The site on this target, a bacterial EthD family reductase, posed a mixed chemical problem. A β-strand offered polar backbone groups in need of hydrogen-bond partners, while the surface beside it was made largely of alanines, methionines and aromatic rings. A 93-residue minibinder had to match both at once. All structures and binding outcomes here came from computation, and none was measured.

Target sequence: SGAEPTIVLNVLYNEPSDPDAFERYYAETHLPLVDKIAGISRAVLTKGLPGPDGSKPPFYRTAQIFFADAAQMAASMGSPEGAAA

Starting binder: GLKIEIYMRTKDEKKLEEYLKKKLPDDFEFYVEIDGDVLRIIFSPKEGPGGKYILEINLPKDKELDEKDMEEFADAVIVVAKKLAKEEKKYFQ

Here is the predicted structure of the unmutated complex.
Amino acid sequence: SGAEPTIVLNVLYNEPSDPDAFERYYAETHLPLVDKIAGISRAVLTKGLPGPDGSKPPFYRTAQIFFADAAQMAASMGSPEGAAA
Amino acid sequence: GLKIEIYMRTKDEKKLEEYLKKKLPDDFEFYVEIDGDVLRIIFSPKEGPGGKYILEINLPKDKELDEKDMEEFADAVIVVAKKLAKEEKKYFQ
């Protein structure tokens, strides 16, 4: 029962093969395209930090993308902007 | 109560797994679970170390999932899977 968005897409990235290249792509290409995707209700993005002992985080980066429903998610992610992102 | 709810949701899990098997490309693996009113589809490329993707769906109270629901969930997974597969090939080993 609720009127809240019903879909959350969780993306859990492991460490990319070339983190510097991935970060340039993420900041300069990926996120600007995501900003243009219609139909995203909310997005929460993280970057993992090393533990106090220098250990690697469980995930390199995460994203939580919220949509009203599955049809909206398919439309948003299948749009030119979503497909390009 | 709780035992009955778990049994009914397990039935929905198996139905959705059948639909996903029909639609999801062979190069993906997936796992479906229902935790209370939350349905999760966990998926990733079989040959990719890029990570894990989890679609979480808040299910309406007292609604049985029908064929249209199953198709919509599967279509949403397929659209995202195609995008992530491209990203995987380019940036992950």

In the starting model, the binder's third strand paired with the target strand from T6 to L12. The binder's second helix ran past target A70, M73 and M77 and ended near target Y13, F22 and Y25. Each round mutated the best design so far, called the parent.

## Round 1: G51V

Binder G51, at the start of the third strand, only grazed target L12 and N14. The predicted verdict on G51V was strongly beneficial, and it became the parent.

The valine packed against target Y13, while binder E87 lost its contacts with that ring. Valine probably helped both by adding nonpolar surface and by favoring strand geometry more than flexible glycine does.

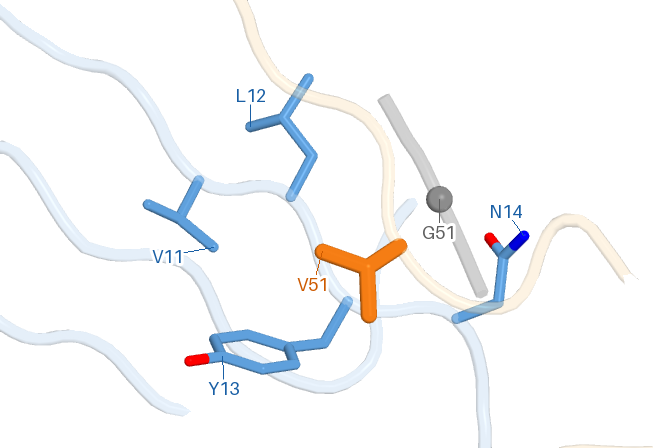
G51V beside target V11, L12, Y13 and N14, with the old residue in gray, the new in orange and the target's in blue. Throughout, dashed lines are the polar contacts of just the one model drawn; the description keeps to bonds found in a majority of the models.

## Round 2: A76L

On the binder's second helix, A76 rested against target M73. Modelled with the target, the A76L variant appeared to be a stronger binder and was carried forward.

Leucine reached target A70 and A74 as well as M73, likely covering a hydrophobic patch too broad for alanine. Elsewhere, binder N58 gained a hydrogen bond to the target T6 backbone, and binder P60 met target A3 and P5.

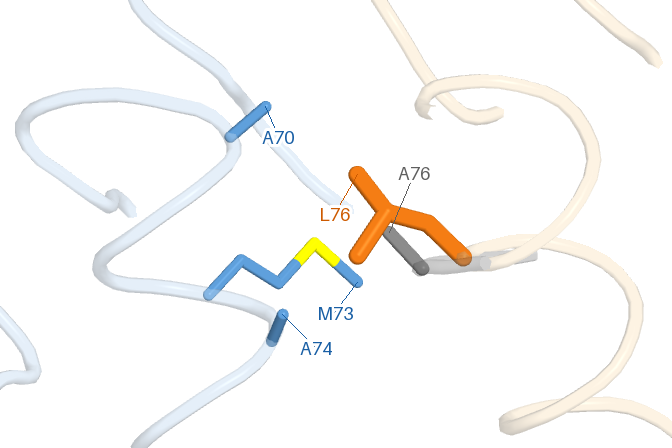
A76L with target A70, M73 and A74.

## Round 3: Y53A and K90R

Binder Y53, on the strand, lay against target V11, while K90, on the helix, had no consistent partner. Together, Y53A and K90R left the design a stronger predicted binder, and both entered the parent.

A53 only skimmed target L9 and N10, but R90 packed against target Y25 and hydrogen-bonded to it. Binder E87 regained its contacts with target Y13, and binder Y91 also met that ring, although the recent N58 and P60 gains disappeared. Arginine's flat, hydrogen-donating tip suits tyrosine, and removing Y53 may have let the helix settle, but neither mutation was tested alone.

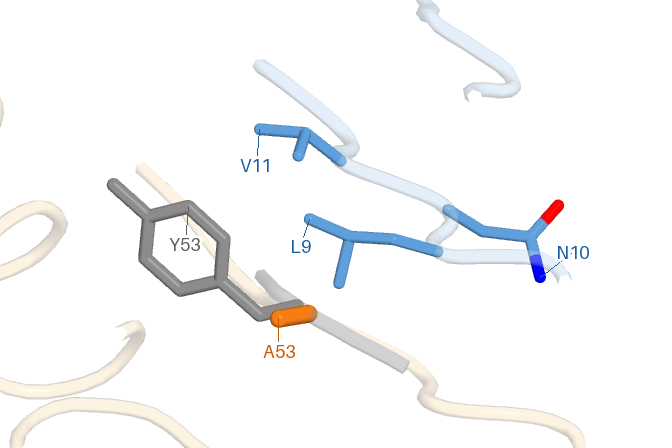
Y53A with target L9, N10 and V11.

## Round 4: E87D

Binder E87, on the helix, touched target Y13 and hydrogen-bonded to it. Shortening it to aspartate was computed to be inconsequential, so the parent stayed. D87 kept both interactions, suggesting that either carboxylate could reach the tyrosine.

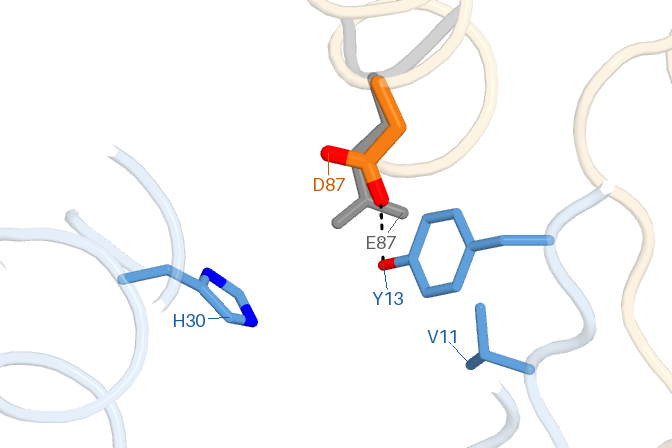
E87D with target V11, Y13 and H30.

## Round 5: E72Q

Binder E72 sat against target A70, helix to helix. The modelled E72Q variant seemed no different as a binder and was not kept. Glutamine made the same contact, which probably had little use for a charge.

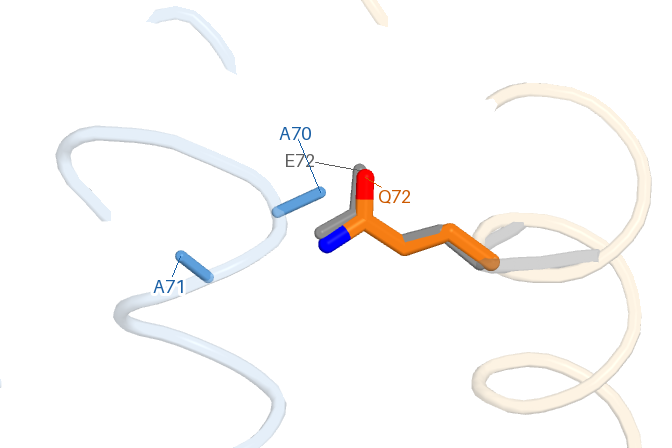
E72Q with target A70 and A71.

## Round 6: F73M

The next binder residue, F73, also leaned on target A70. F73M left predicted binding about equal, and the parent stood.

Methionine found no stable target contact, while binder K83 gained a hydrogen bond to the target A85 backbone. The aromatic ring apparently contributed little at this edge of the interface.

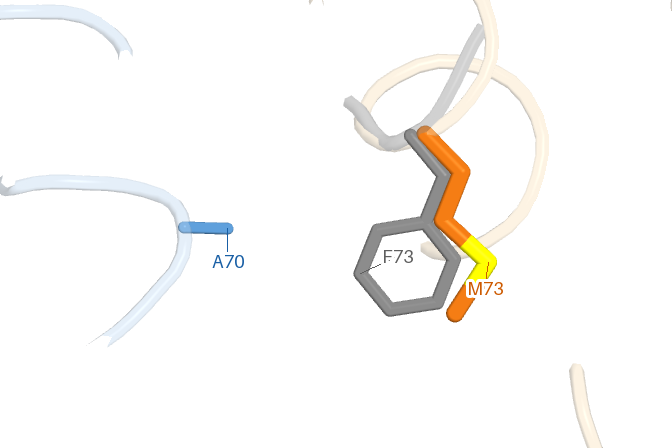
F73M with target A70.

## Round 7: E56P

Binder E56 paired backbone to backbone with target V8. The prediction for E56P was detrimental, and the mutation was dropped.

That hydrogen bond vanished, as did the pairing of binder N58 with target T6 and the packing of binder I54 against target N10. Proline has no amide hydrogen and restricts backbone shape, so it likely loosened this end of the shared sheet.

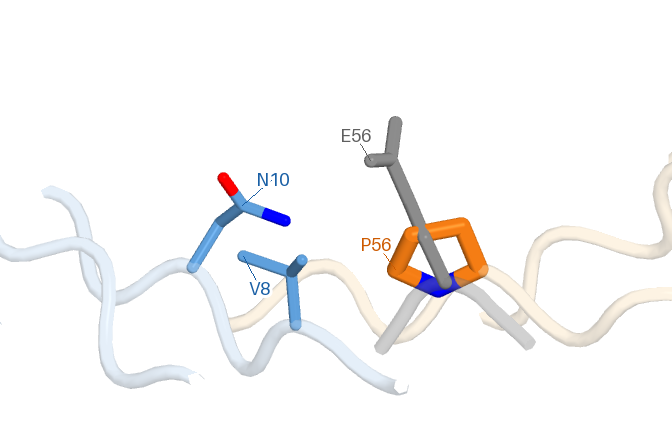
E56P with target V8 and N10.

## Round 8: L76D

Binder L76 covered target A70, M73 and A74. In the modelled complex, L76D looked like a weaker binder and was set aside.

Aspartate still touched both alanines but lost M73, which binder V80 now contacted. Binder Y91 also lost its backbone pairing with target S17. The likely cost was placing a short, charged group against a surface that could not replace its bound water.

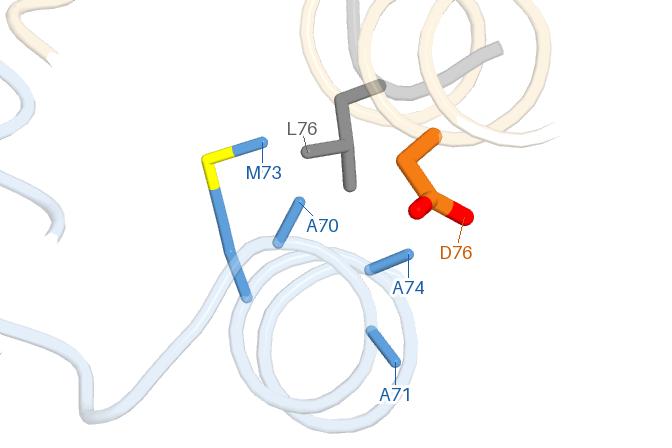
L76D with target A70, A71, M73 and A74.

## Round 9: K52Q and V80D

Binder K52 paired with the backbone of target L12, and V80 reached from the binder helix to target L9. K52Q with V80D left the design a far weaker predicted binder, so the parent remained.

The variant could not be placed reliably on the target, leaving no new contacts to interpret. Burying aspartate near a leucine was a plausible cause, though the two mutations were not separated.

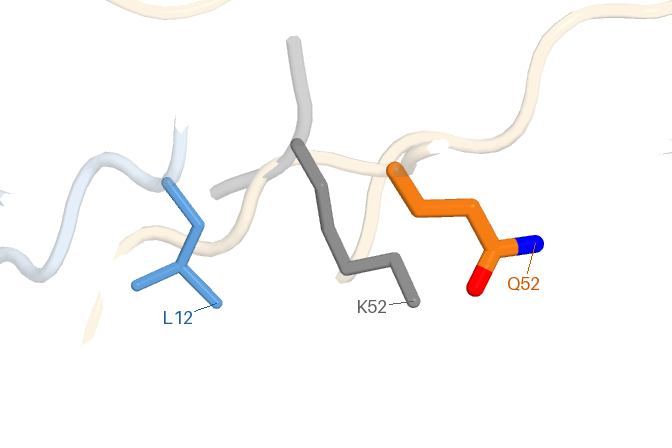
K52Q near target L12, with the variant laid onto the parent's pose.

## Round 10: F73L and F92Y

Binder F73 touched target A70, while F92, at the helix's far end, lay along target Y13 through P16. The computed effect of F73L with F92Y was negligible, and neither was retained.

L73 hardly reached A70. Y92 hydrogen-bonded to the target N14 backbone but lost its packing against Y13, possibly an even trade.

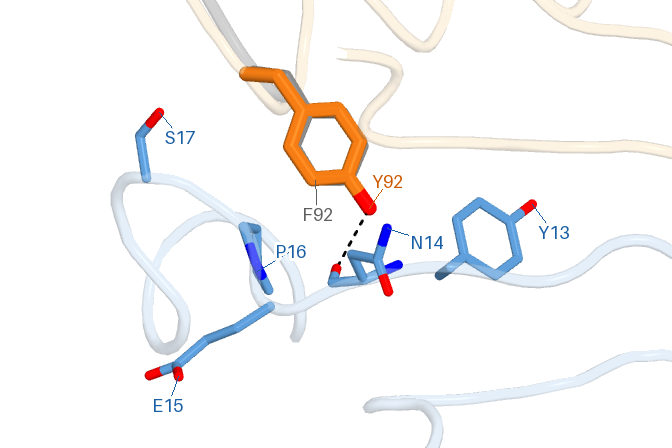
F92Y with target Y13, N14, E15, P16 and S17.

## Round 11: I54M

In mid-strand, binder I54 hydrogen-bonded through its backbone to target N10 and packed against target N10 and L12. Modelled in the complex, I54M seemed to bind about as well and was not adopted.

Methionine kept the N10 interactions but lost L12. New hydrogen bonds from binder E56 and K83, to target N10 and A85 respectively, may have compensated.

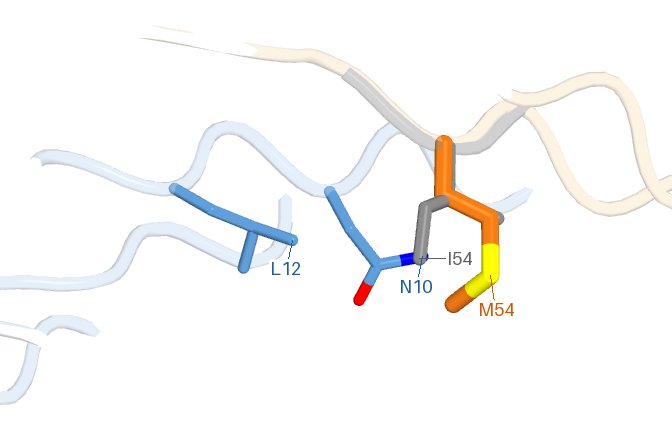
I54M with target N10 and L12.

## Round 12: K52L

Binder K52 held target L12 through a backbone hydrogen bond. K52L left an equally good predicted binder, and the parent was unchanged. Leucine preserved the bond and added packing against L12, but the contacts did not explain why this brought no benefit.

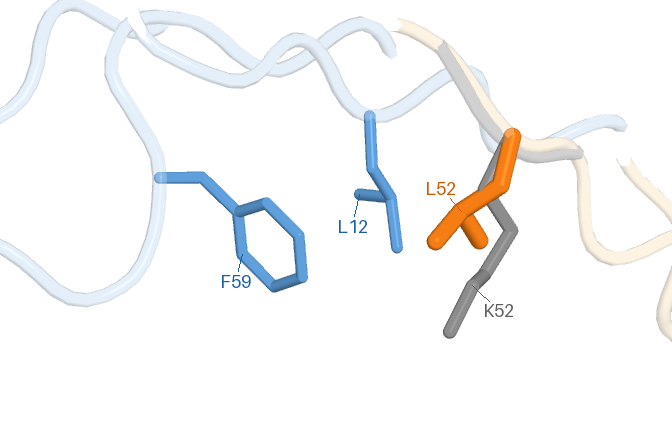
K52L with target L12 and F59.

## Round 13: V80G

Binder V80 contacted target L9. Removing its side chain with V80G was predicted to be inconsequential, and valine stayed.

Glycine lost L9 and only brushed target M77. The valine contact thus seemed dispensable, so any harm from V80D in round 9 more likely came from adding a charge than from losing packing.

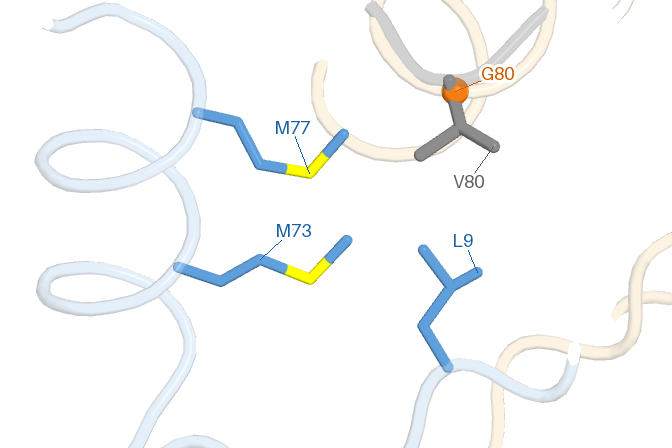
V80G with target L9, M73 and M77.

## Round 14: I54V and L76F

Binder I54 packed against target N10 and L12, and binder L76 against target A70, M73 and A74. The I54V and L76F variant appeared to be a much weaker binder in the model and was discarded.

V54 kept its backbone bonds but lost its packing. F76 left the alanines for target L9, F67, M73 and M77, and binder K83 lost contact with M77. The large ring may have disturbed the helix's seating while the smaller valine uncovered the strand, but their shares of the loss were unknown.

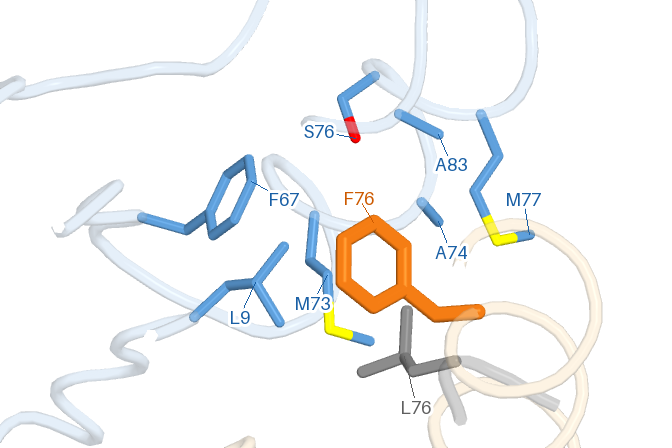
L76F among target L9, F67, M73, A74 and M77.

## Round 15: K83E and L84Y

On the binder helix, K83 lay across target M77 and hydrogen-bonded to the target G82 backbone, while L84 scarcely met target V11. K83E with L84Y left predicted binding far weaker, and neither was kept.

E83 lost both interactions. Y84 packed against V11, and target Y25 now hydrogen-bonded to binder E87 instead of R90. Glutamate cannot donate to a backbone carbonyl as lysine can, and tyrosine may have crowded the interface. Either could have contributed.

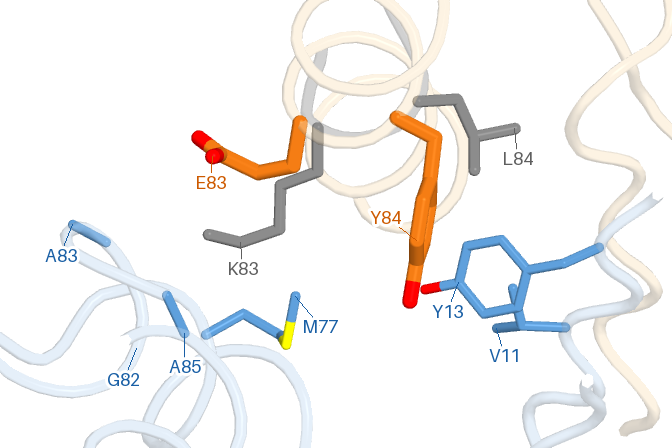
K83E and L84Y with target V11, Y13, M77, G82, A83 and A85.

## Round 16: E56A and V80G

Binder E56 paired with target V8, and binder V80 touched target L9. The computed verdict on E56A with V80G was neutral, so the parent held.

Alanine preserved the V8 backbone bond and glycine again only grazed target M77, though binder Y91 lost its bonds to target S17. Set beside E56P, this suggested that position 56 served mainly through its backbone.

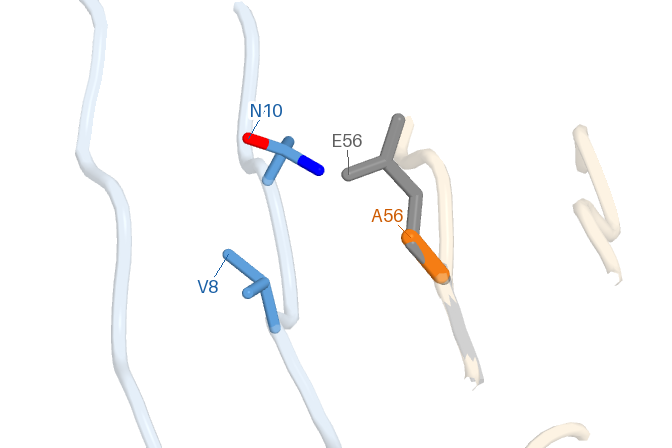
E56A with target V8 and N10.

## Round 17: P49E

Binder P49, in the loop before the strand, made a backbone hydrogen bond to target N14. The modelled P49E variant seemed indistinguishable in binding and was not carried forward. Glutamate kept the bond, which presumably needed no particular side chain.

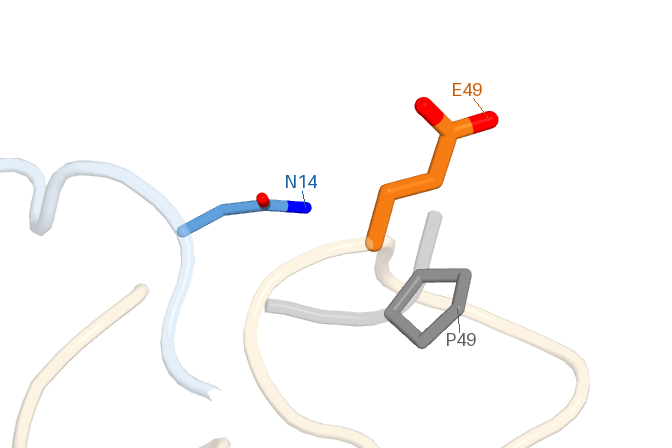
P49E with target N14.

## Round 18: L84A

Binder L84 made only marginal contact with target V11. L84A left expected binding much the same, and the parent stayed. Alanine had no consistent target contact, suggesting that the interface did not need bulk here.

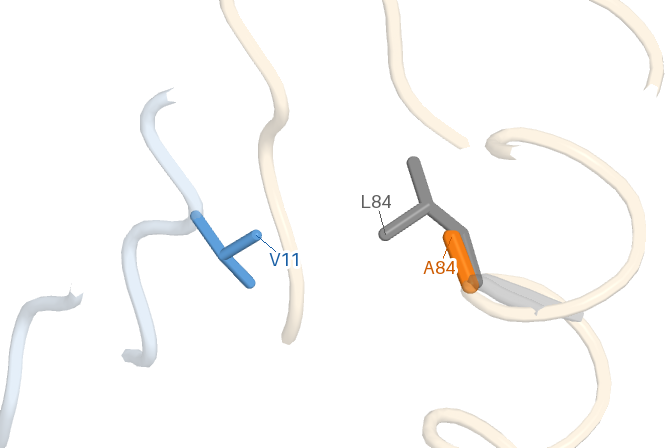
L84A with target V11.

## Round 19: A53R and E56R

On the binder strand, A53 lightly touched target L9 and N10, and E56 paired with target V8. The prediction for A53R with E56R was strongly detrimental, and both were rejected.

R53 packed against target L9 and V11, while R56 kept its backbone bond and added packing against V8. Pressing bulky, charged side chains onto nonpolar ones probably cost more than the contacts returned, though neither arginine could be blamed alone.

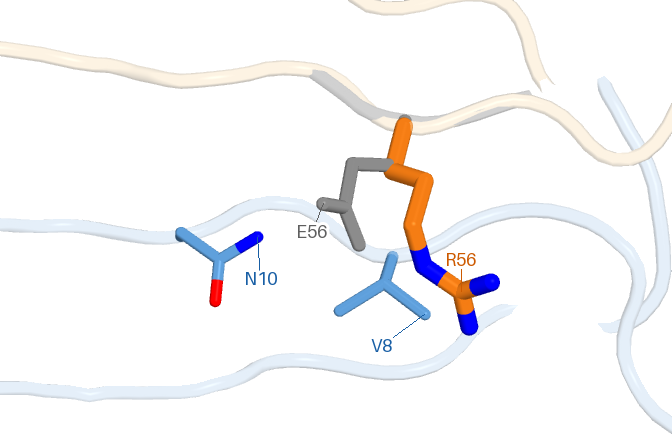
E56R with target V8 and N10.

## The final design and what the target wants

The best design came from round 3 and carried G51V, Y53A, A76L and K90R. It was predicted to bind far better than the start, with a confidently modelled interface.

Final binder: GLKIEIYMRTKDEKKLEEYLKKKLPDDFEFYVEIDGDVLRIIFSPKEGPGVKAILEINLPKDKELDEKDMEEFADLVIVVAKKLAKEEKRYFQ

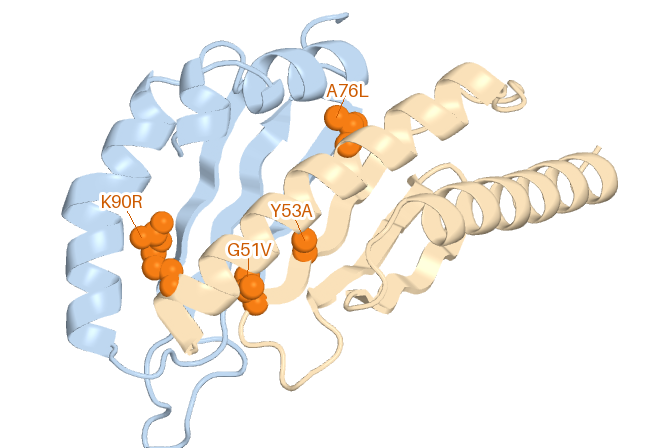
The final complex, with the target in pale blue, the binder in pale orange and the mutated side chains as orange spheres.

The predictions favored an unbroken binder strand, with positions 52, 54, 56 and 58 pairing to target L12, N10, V8 and T6. The clearest single gains were moderately sized hydrophobic residues: valine at binder 51 against target Y13, and leucine at 76 against target A70, M73 and A74. Alanine at 53 and arginine at 90, the latter reaching target Y25, were favored as a pair.

The preferred model also kept a lysine at binder 83 for target M77 and G82, a carboxylate at 87 for target Y13, and aromatic rings at 91 and 92. Binder positions 49, 72 and 73 tolerated the changes tried, and 80 and 84 could shrink.

The predictions argued against proline at binder 56 and aspartate at 76. With less certainty, since these came in pairs, they also disfavored aspartate at 80, arginines at 53 and 56, phenylalanine at 76 with valine at 54, and glutamate at 83 with tyrosine at 84.